The starting design was a 94-residue minibinder, modelled with its second and third helices lying against a helix and the following loop of the UBX domain of human FAS-associated factor 2. All structures and binding outcomes here came from computational prediction, and none was measured.

Target sequence: DDPESVKIIFKLPNDSRVERRFHFSQSLTVIHDFLFSLKESPEKFQIEANFPRRVLPCIPSEEWPNPPTLQEAGLSHTEVLFV

Starting design: MEEFKKEFKEIKKLAEKEEKVVNKYKKLNPKGKGKKELQELYNRLDKLYEAAQAIFLELLDNYHTPEAKELKAEIRPFFSKVNKMLREIESWLQ

The predicted pose of the binder on its target:
């Protein structure tokens, strides 16, 4: 309900779309958690943004032990992400 | 937080009961048989999935404590296990 809100439109591999609002201060891990909870999501997936095309580091790894926030990842107030 | 843990424990218990029923049907090779009973089994597991999802998403949005992280970690494998059962039942209903 404020300018810190991000609307993300997820395009899933089965041609379905889901939308959810997030907060810029949240870790990208919330995106992975949300998608993992959906019956429609594949068991394993990557999350990609366009402009530039890139895989978002939504899961802790050796390269990204602490995934960035949505703000740090450069997401817009309305963003389309590809699963 | 105690309420969510209690709710998930009950959801998990009920899903274990339904898993025994799924395993029974798996042994009977049910494709094309018992469609009403299989649809009812699917619907019961689907409701359990949705109940666990509601807890998980509430934790994701509103609870940022280590205890909440631990409960989410317990729920994650539940999603995978139940989704596998739902997909199996769907294949039998074809």
């Amino acid at each position: 309900d404020d300018p810190e809100s991000v609307k993300i439109i997820f395009k899933l591999p089965n041609d379905s779309r889901v939308e959810r609002r997030f907060h810029f201060s949240q870790s990208l891990t919330v995106i992975h958690d949300f998608l993992f909870s959906l019956k429609e999501s594949p068991e394993k997936f990557q999350i990609e943004a366009n402009f530039p095309r890139r895989v978002l580091p939504c899961i802790p790894s050796e390269e990204w032990p602490n995934p960035p926030t949505l703000q740090e990842a450069g997401l817009s107030h309305t963003e389309v992400l590809f699963v | 937080m105690e309420e969510f843990k209690k709710e998930f424990k009950e959801i998990k218990k009920l899903a274990e009961k339904e898993e025994k029923v799924v395993n029974k049907y798996k042994k009977l090779n049910p494709k094309g048989k018992g469609k009403k009973e299989l649809q009812e089994l699917y619907n019961r597991l689907d409701k359990l999935y949705e109940a666990a999802q509601a807890i998980f998403l509430e934790l994701l949005d509103n609870y940022h404590t280590p205890e909440a992280k631990e409960l989410k970690a317990e729920i994650r494998p539940f999603f995978s296990k139940v989704n596998k059962m739902l997909r199996e039942i769907e294949s039998w209903l074809q």

From binder helix 2, Phe56, Leu57 and Leu60 covered target Val30, Asp33, Phe34 and Ser37, while Tyr49 and Gln53 hydrogen-bonded to the Ser37 backbone. Binder Asp46 and Asp61 formed salt bridges with target Lys39 and Arg20, respectively. From helix 3, Lys72 and Arg76 paired with target Asp33, Phe79 rested against target Phe36 and Ser37, and Asn83 bonded to the target's Lys39 backbone. Each trial was built on the template, meaning the best design up to that point.

Quick pass on p.Tyr49Asn: it seemed to hurt predicted binding. The tyrosine had lain against target Ser37 and Lys39 and bonded to the Ser37 backbone. Asparagine, probably too short to span the gap, held no steady contact, and the starting design remained the template.

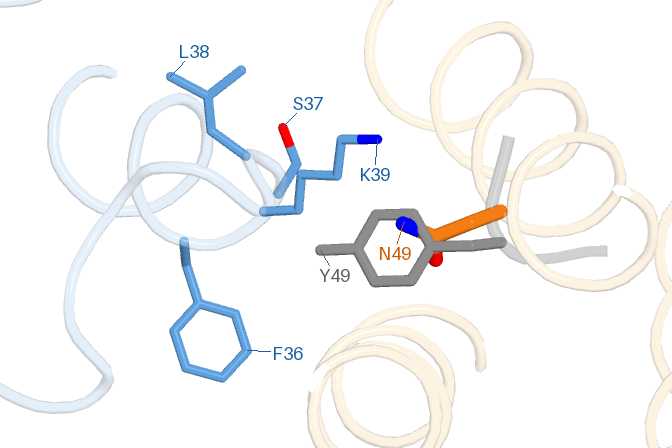
Binder p.Tyr49Asn, with the old side chain in gray, the new one in orange and target Phe36 to Lys39 in blue. Here and below, any dashes link polar atoms that lie close in one sampled model; only those that persist from model to model count as bonds in the text.

The p.Asp46Trp/p.Arg76Lys variant was predicted to engage the target less strongly than the template did. Tryptophan lay against target Lys39 but could not replace the aspartate's salt bridge, while Lys76 kept the arginine's contacts. The missing charge pair was a plausible cost, though this trial alone could not separate the swaps.

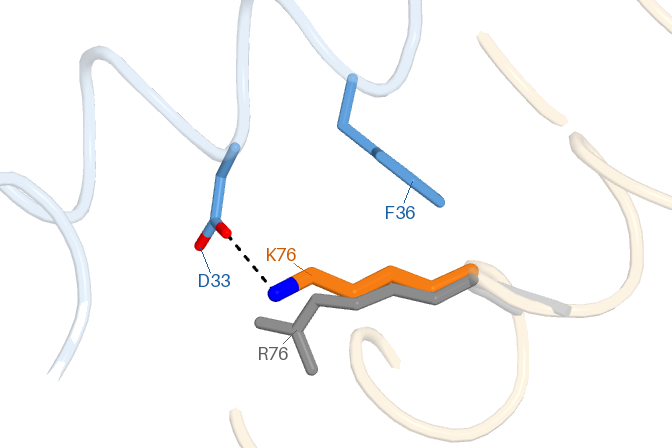
Binder p.Arg76Lys beside target Asp33 and Phe36.

Were the binder to take on p.Arg76Asn/p.Phe79Met, the predicted result would be a large loss of binding. Asn76 still touched target Phe36 but had no charge to offer Asp33, and Met79 reached target Ser37 but no longer Phe36. Helix 3 thus gave up both charge pairing and aromatic packing, and either could have mattered.

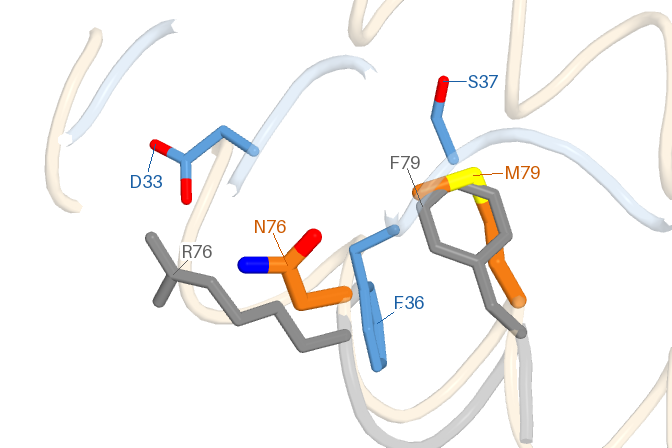
Binder p.Arg76Asn/p.Phe79Met with target Asp33, Phe36 and Ser37.

Binder with p.Gln53Leu/p.Leu60Val — a far weaker predicted hit than the template. The complex could not be placed reliably, leaving the new contacts unknown. Leucine cannot make the side-chain hydrogen bonds that Gln53 had made to target Ser37, and valine has less reach toward target Val30 and Phe34, so both swaps were suspect.

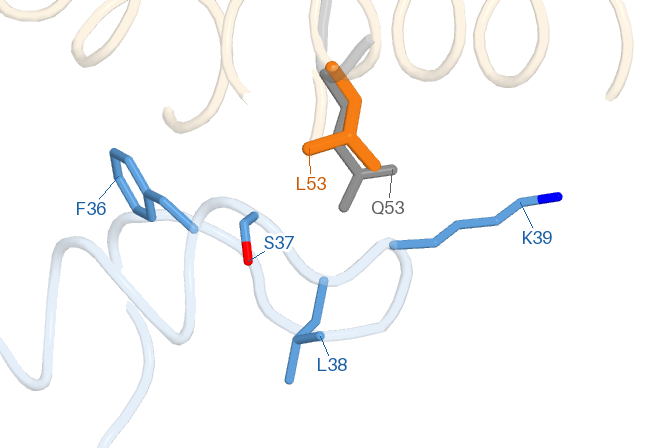
Binder p.Gln53Leu near target Phe36 to Lys39, with the old binder laid onto the new pose.

My guess from the prediction was that p.Arg76Lys alone strengthened binding slightly. Like arginine, lysine paired with target Asp33 and leaned on Phe36, while binder Lys72 lost its own bridge to Asp33. These contacts did not explain the gain. The variant became the template, and it pointed to Trp46 as the likely liability in the earlier pair.

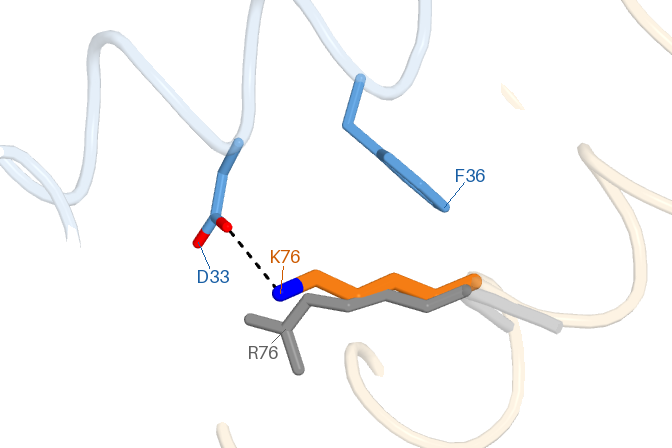
Binder p.Arg76Lys with target Asp33 and Phe36.

Quick pass on p.Glu10Lys/p.Lys72Met: it seemed to help modelled binding a little. Position 10, on binder helix 1, had no lasting target contact with either side chain. Met72 only grazed target Asp33, replacing a lysine that had already disengaged. Neither swap could be credited from so little, and both were carried forward.

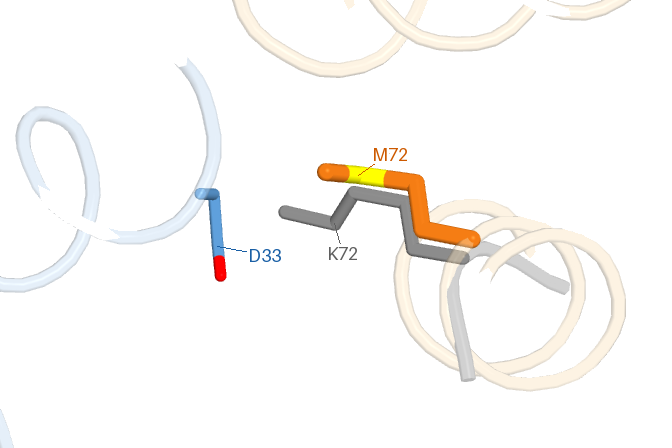
Binder p.Lys72Met beside target Asp33.

The p.Tyr49Asn/p.Asn83Lys variant was computed to engage the target about as strongly as the template did. Asn49 scarcely reached target Ser37 and Lys39. Lys83, however, bonded to the backbone of target Phe36, Leu38 and Ser41, where asparagine had reached only that of Lys39. Since Asn49 alone had been unfavorable, a gain at 83 may have offset it. The pair was not kept.

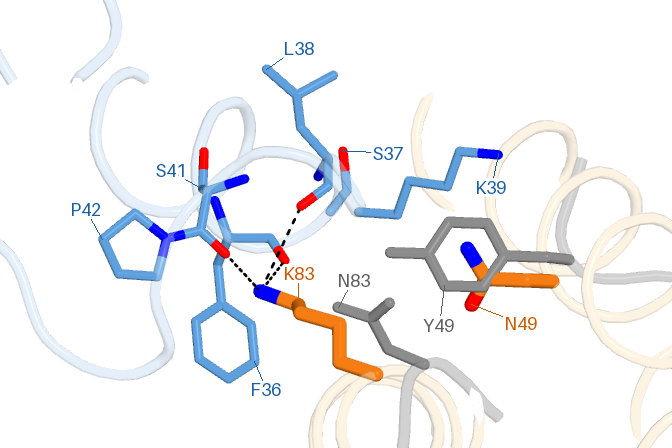
Binder p.Tyr49Asn/p.Asn83Lys with target Phe36 to Lys39, Ser41 and Pro42.

Were the binder to take on p.Tyr49Arg, essentially no change in binding would be expected. Arginine preserved the hydrogen bond to the target's Ser37 backbone and the packing against Lys39, despite bringing like charges together. A long hydrogen-bond donor apparently could stand in for tyrosine, which nonetheless stayed in the template.

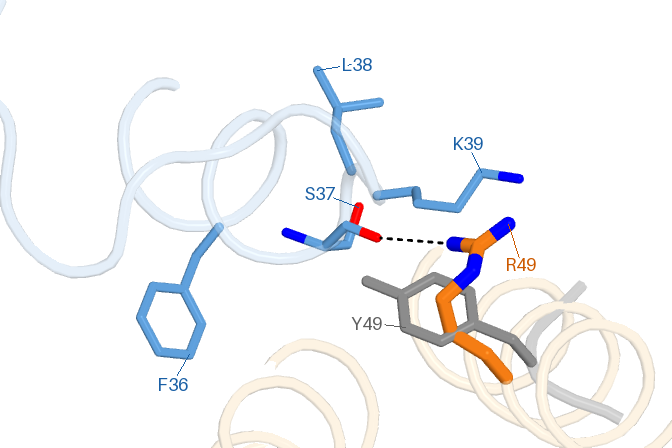
Binder p.Tyr49Arg beside target Phe36 to Lys39.

Binder with p.Tyr49Phe — a weaker predicted hit than the template. The ring still sat against target Ser37 and Lys39, but without the hydroxyl it lost the Ser37 backbone bond. Asparagine and phenylalanine had both lacked that bond and fared worse as single swaps, whereas arginine kept it and held level. This suggested that packing alone was insufficient here.

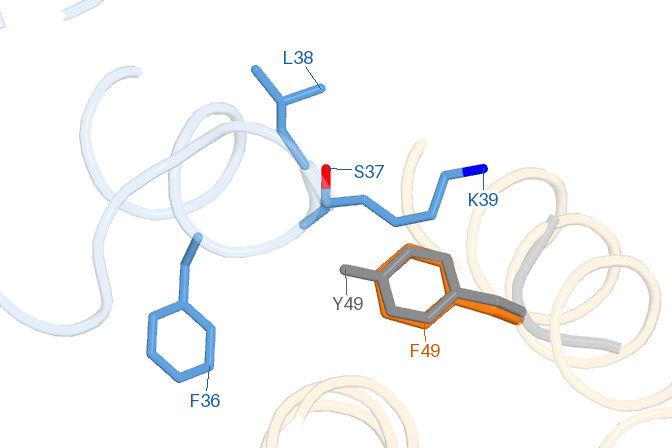
Binder p.Tyr49Phe beside target Phe36 to Lys39.

My reading of the prediction was that p.Lys76Trp/p.Phe79Tyr weakened binding greatly. No trustworthy pose emerged. Tryptophan removed the charge that had faced target Asp33, and tyrosine added a hydroxyl where Phe79 had met target Phe36 and Ser37. Lost charge pairing and crowding were both possible causes.

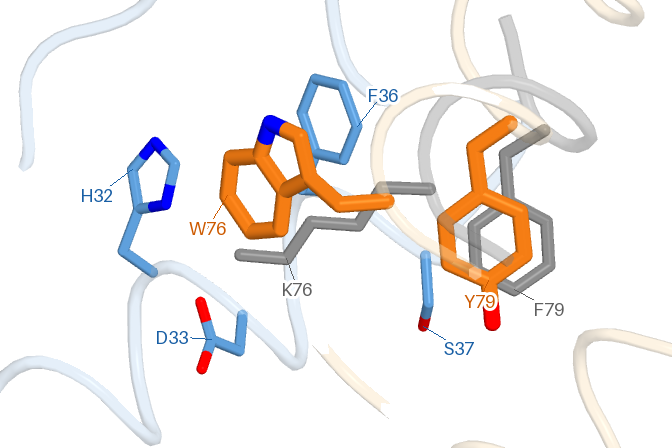
Binder p.Lys76Trp/p.Phe79Tyr with target His32, Asp33, Phe36 and Ser37.

Quick pass on p.Asn83Arg: it seemed to help predicted binding. In place of asparagine's bond to the target's Lys39 backbone, arginine bonded to the backbone of Phe36, Leu38 and Ser41, lay along Lys39 and formed a salt bridge with Glu43. Binder Tyr49 also picked up target Leu38. Backbone carbonyls are left exposed where a helix ends, and arginine's broad, positive group of donors probably suited them. This became the template.

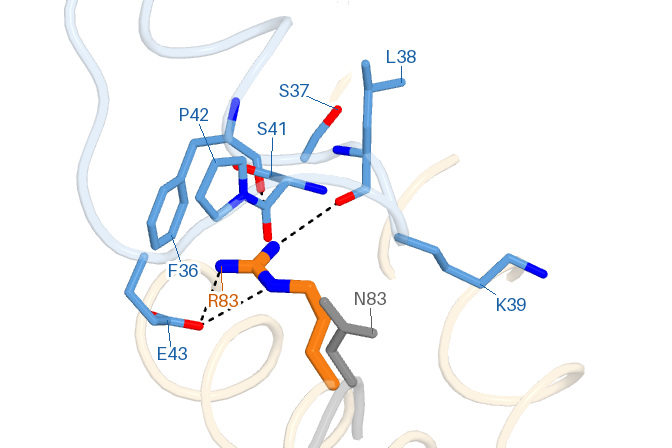
Binder p.Asn83Arg with target Phe36 to Lys39 and Ser41 to Glu43.

The p.Ser80Lys variant was predicted to engage the target slightly less strongly than the template did. On helix 3, serine's hydrogen bond to target Glu43 became a salt bridge, but binder Arg83 lost its hold on Glu43 and the Ser41 backbone. The lysine appeared to compete with its neighbor, and Ser80 stayed.

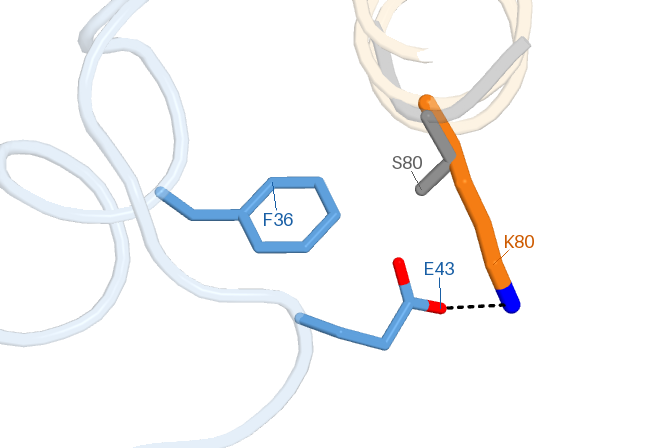
Binder p.Ser80Lys with target Phe36 and Glu43.

Were the binder to take on p.Asp61Lys/p.Met72Lys, computed binding would stay about the same. Lys61 gave up the salt bridge to target Arg20, and Lys72 only brushed target Asp33, where methionine had by now been packing. Binder Leu57 gained contacts with target Arg20 and Phe34, perhaps compensating. Neither swap was retained.

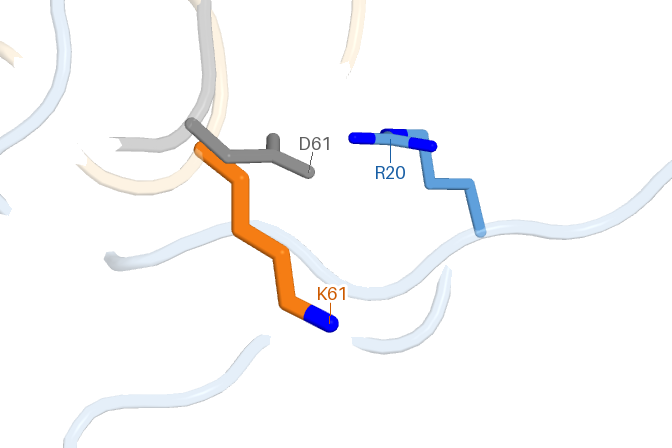
Binder p.Asp61Lys beside target Arg20.

Binder with p.Asp61Ser — a predicted hit comparable to the template. A hydrogen bond replaced the salt bridge to target Arg20, and binder Leu57 again engaged Arg20 and Phe34. The charge pair at this edge looked dispensable, although the template was left unchanged.

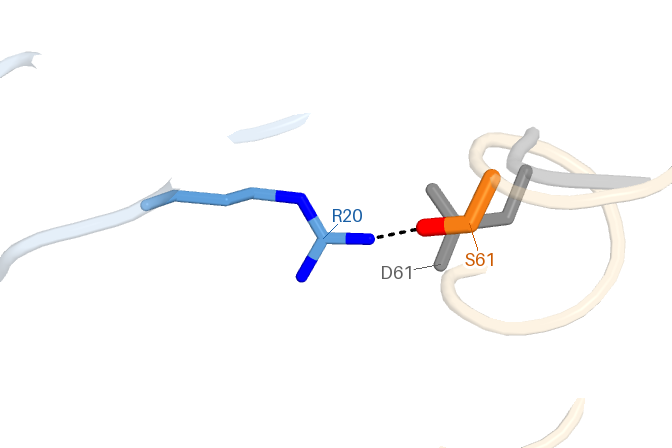
Binder p.Asp61Ser beside target Arg20.

My guess, going by the computation, was that p.Asp46Glu left binding about unchanged. Glutamate kept both the packing and the salt bridge with target Lys39, whose flexible side chain could presumably meet an acid of either length. Asp46 stayed.

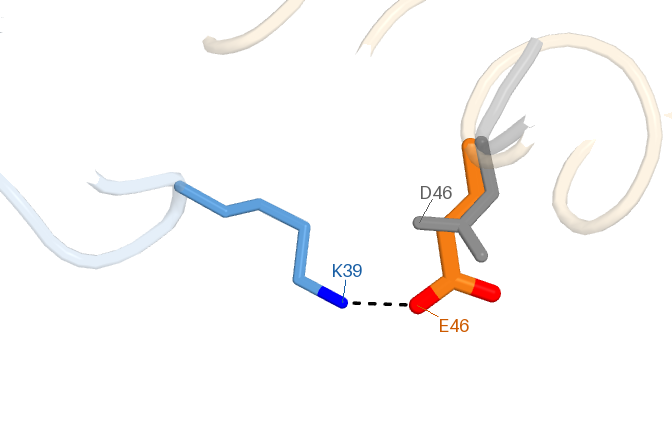
Binder p.Asp46Glu beside target Lys39.

Quick pass on p.Phe56Tyr/p.Arg83Asp: it seemed to hurt predicted binding badly. Tyr56 retained the ring's contacts with target Asp33 and Ser37 and added a bond to the Asp33 backbone. Asp83 lost the arginine's network and merely skimmed target Lys39. The contacts pointed toward position 83, but the paired swaps left that unsettled.

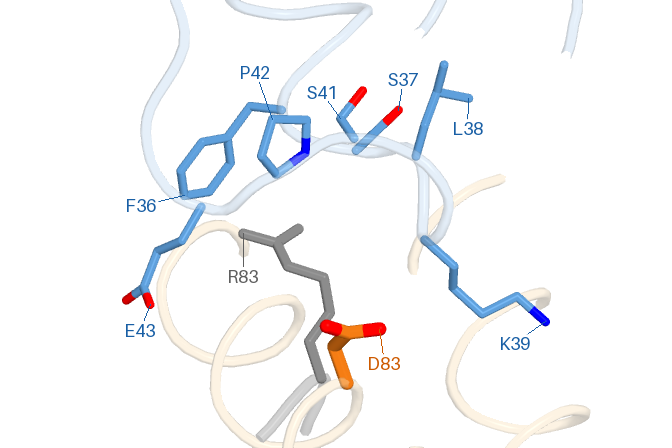
Binder p.Arg83Asp with target Phe36 to Lys39 and Ser41 to Glu43.

The variant with p.Arg83Asp alone was modelled as engaging the target far less strongly than the template did. Aspartate bonded only to the target's Glu40 backbone, and a new salt bridge from binder Arg87 to Glu40 did not rescue it. A short, negative side chain was probably ill suited to the carbonyls and Glu43 of the target. This swap sufficed for a large loss, leaving the effect of Tyr56 unknown.

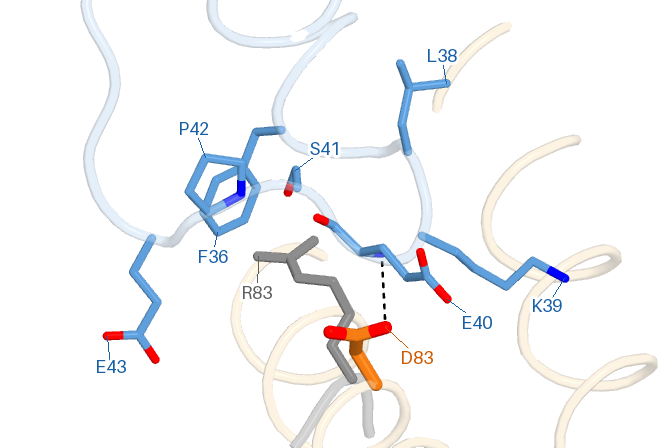
Binder p.Arg83Asp with target Phe36 and Leu38 to Glu43.

Were the binder to take on p.Arg83Lys, the expected result would be a slight loss of binding. Lysine kept the target's Phe36 backbone bond and Lys39 packing and bonded to Ser41, but missed the Leu38 backbone and Glu43. Binder Tyr49 also let go of target Leu38. Length and positive charge seemed to supply much of the benefit, with arginine's wider head adding a little more.

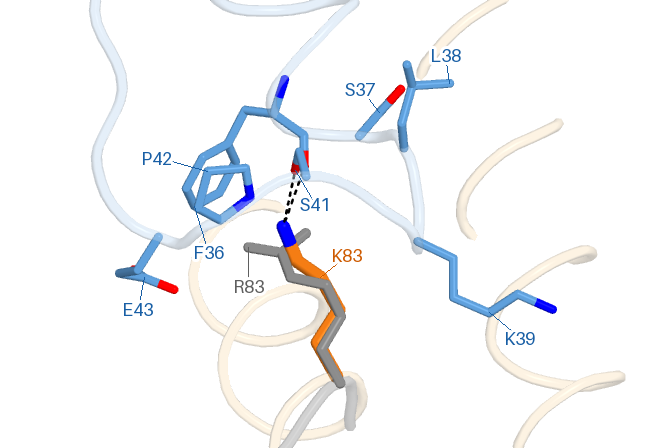
Binder p.Arg83Lys with target Phe36 to Lys39 and Ser41 to Glu43.

Binder with p.Glu58Ile/p.Arg83Lys — a weaker computed hit than the template. Lys83 made the same reduced set of contacts as before. Position 58, on binder helix 2, had no steady target partner before or after, so the contacts did not explain why this loss was more marked than with Lys83 alone.

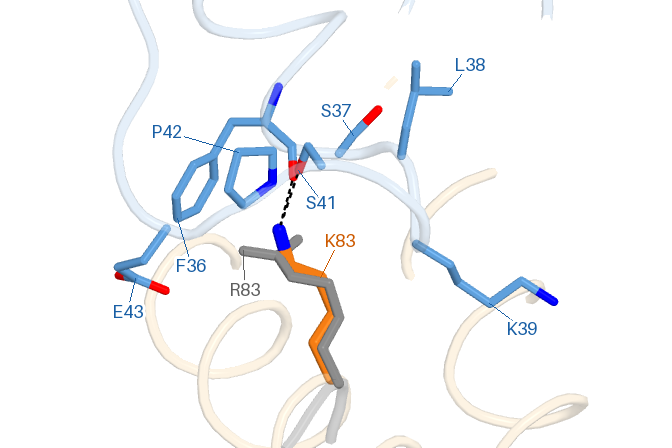
Binder p.Arg83Lys beside target Phe36 to Lys39, Ser41, Pro42 and Glu43.

The best design overall carried p.Glu10Lys/p.Lys72Met/p.Arg76Lys/p.Asn83Arg. It was predicted to bind far better than the start, and its interface was modelled with confidence.

Final design: MEEFKKEFKKIKKLAEKEEKVVNKYKKLNPKGKGKKELQELYNRLDKLYEAAQAIFLELLDNYHTPEAKELMAEIKPFFSKVRKMLREIESWLQ

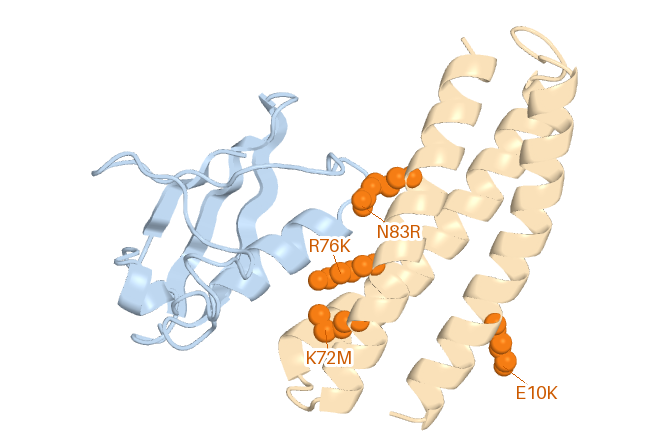
The whole final complex, with the target in pale blue, the binder in pale orange and the side chains that differ from the start as orange spheres.

The predictions favored a binder that donates hydrogen bonds to the target's backbone where its helix gives way to a loop. That meant a long, positive side chain at binder position 83, best of all arginine, which also reached target Glu43, and a long donor at 49, tyrosine or arginine, for target Ser37. They also favored a positive residue at 76 opposite target Asp33, with lysine slightly ahead, and appeared to prefer an acid of either length at 46 opposite target Lys39. Binder Gln53 supplied further hydrogen bonding, and Phe56, Leu60 and Phe79 supplied nonpolar packing along the target helix, though none of these was swapped alone. Position 61 was tolerant. The predictions argued against an acid at 83, a side chain at 49 unable to bond to the target backbone, a competing lysine at 80, and paired swaps that disturb polar contacts and packing together at 53 and 60 or at 76 and 79.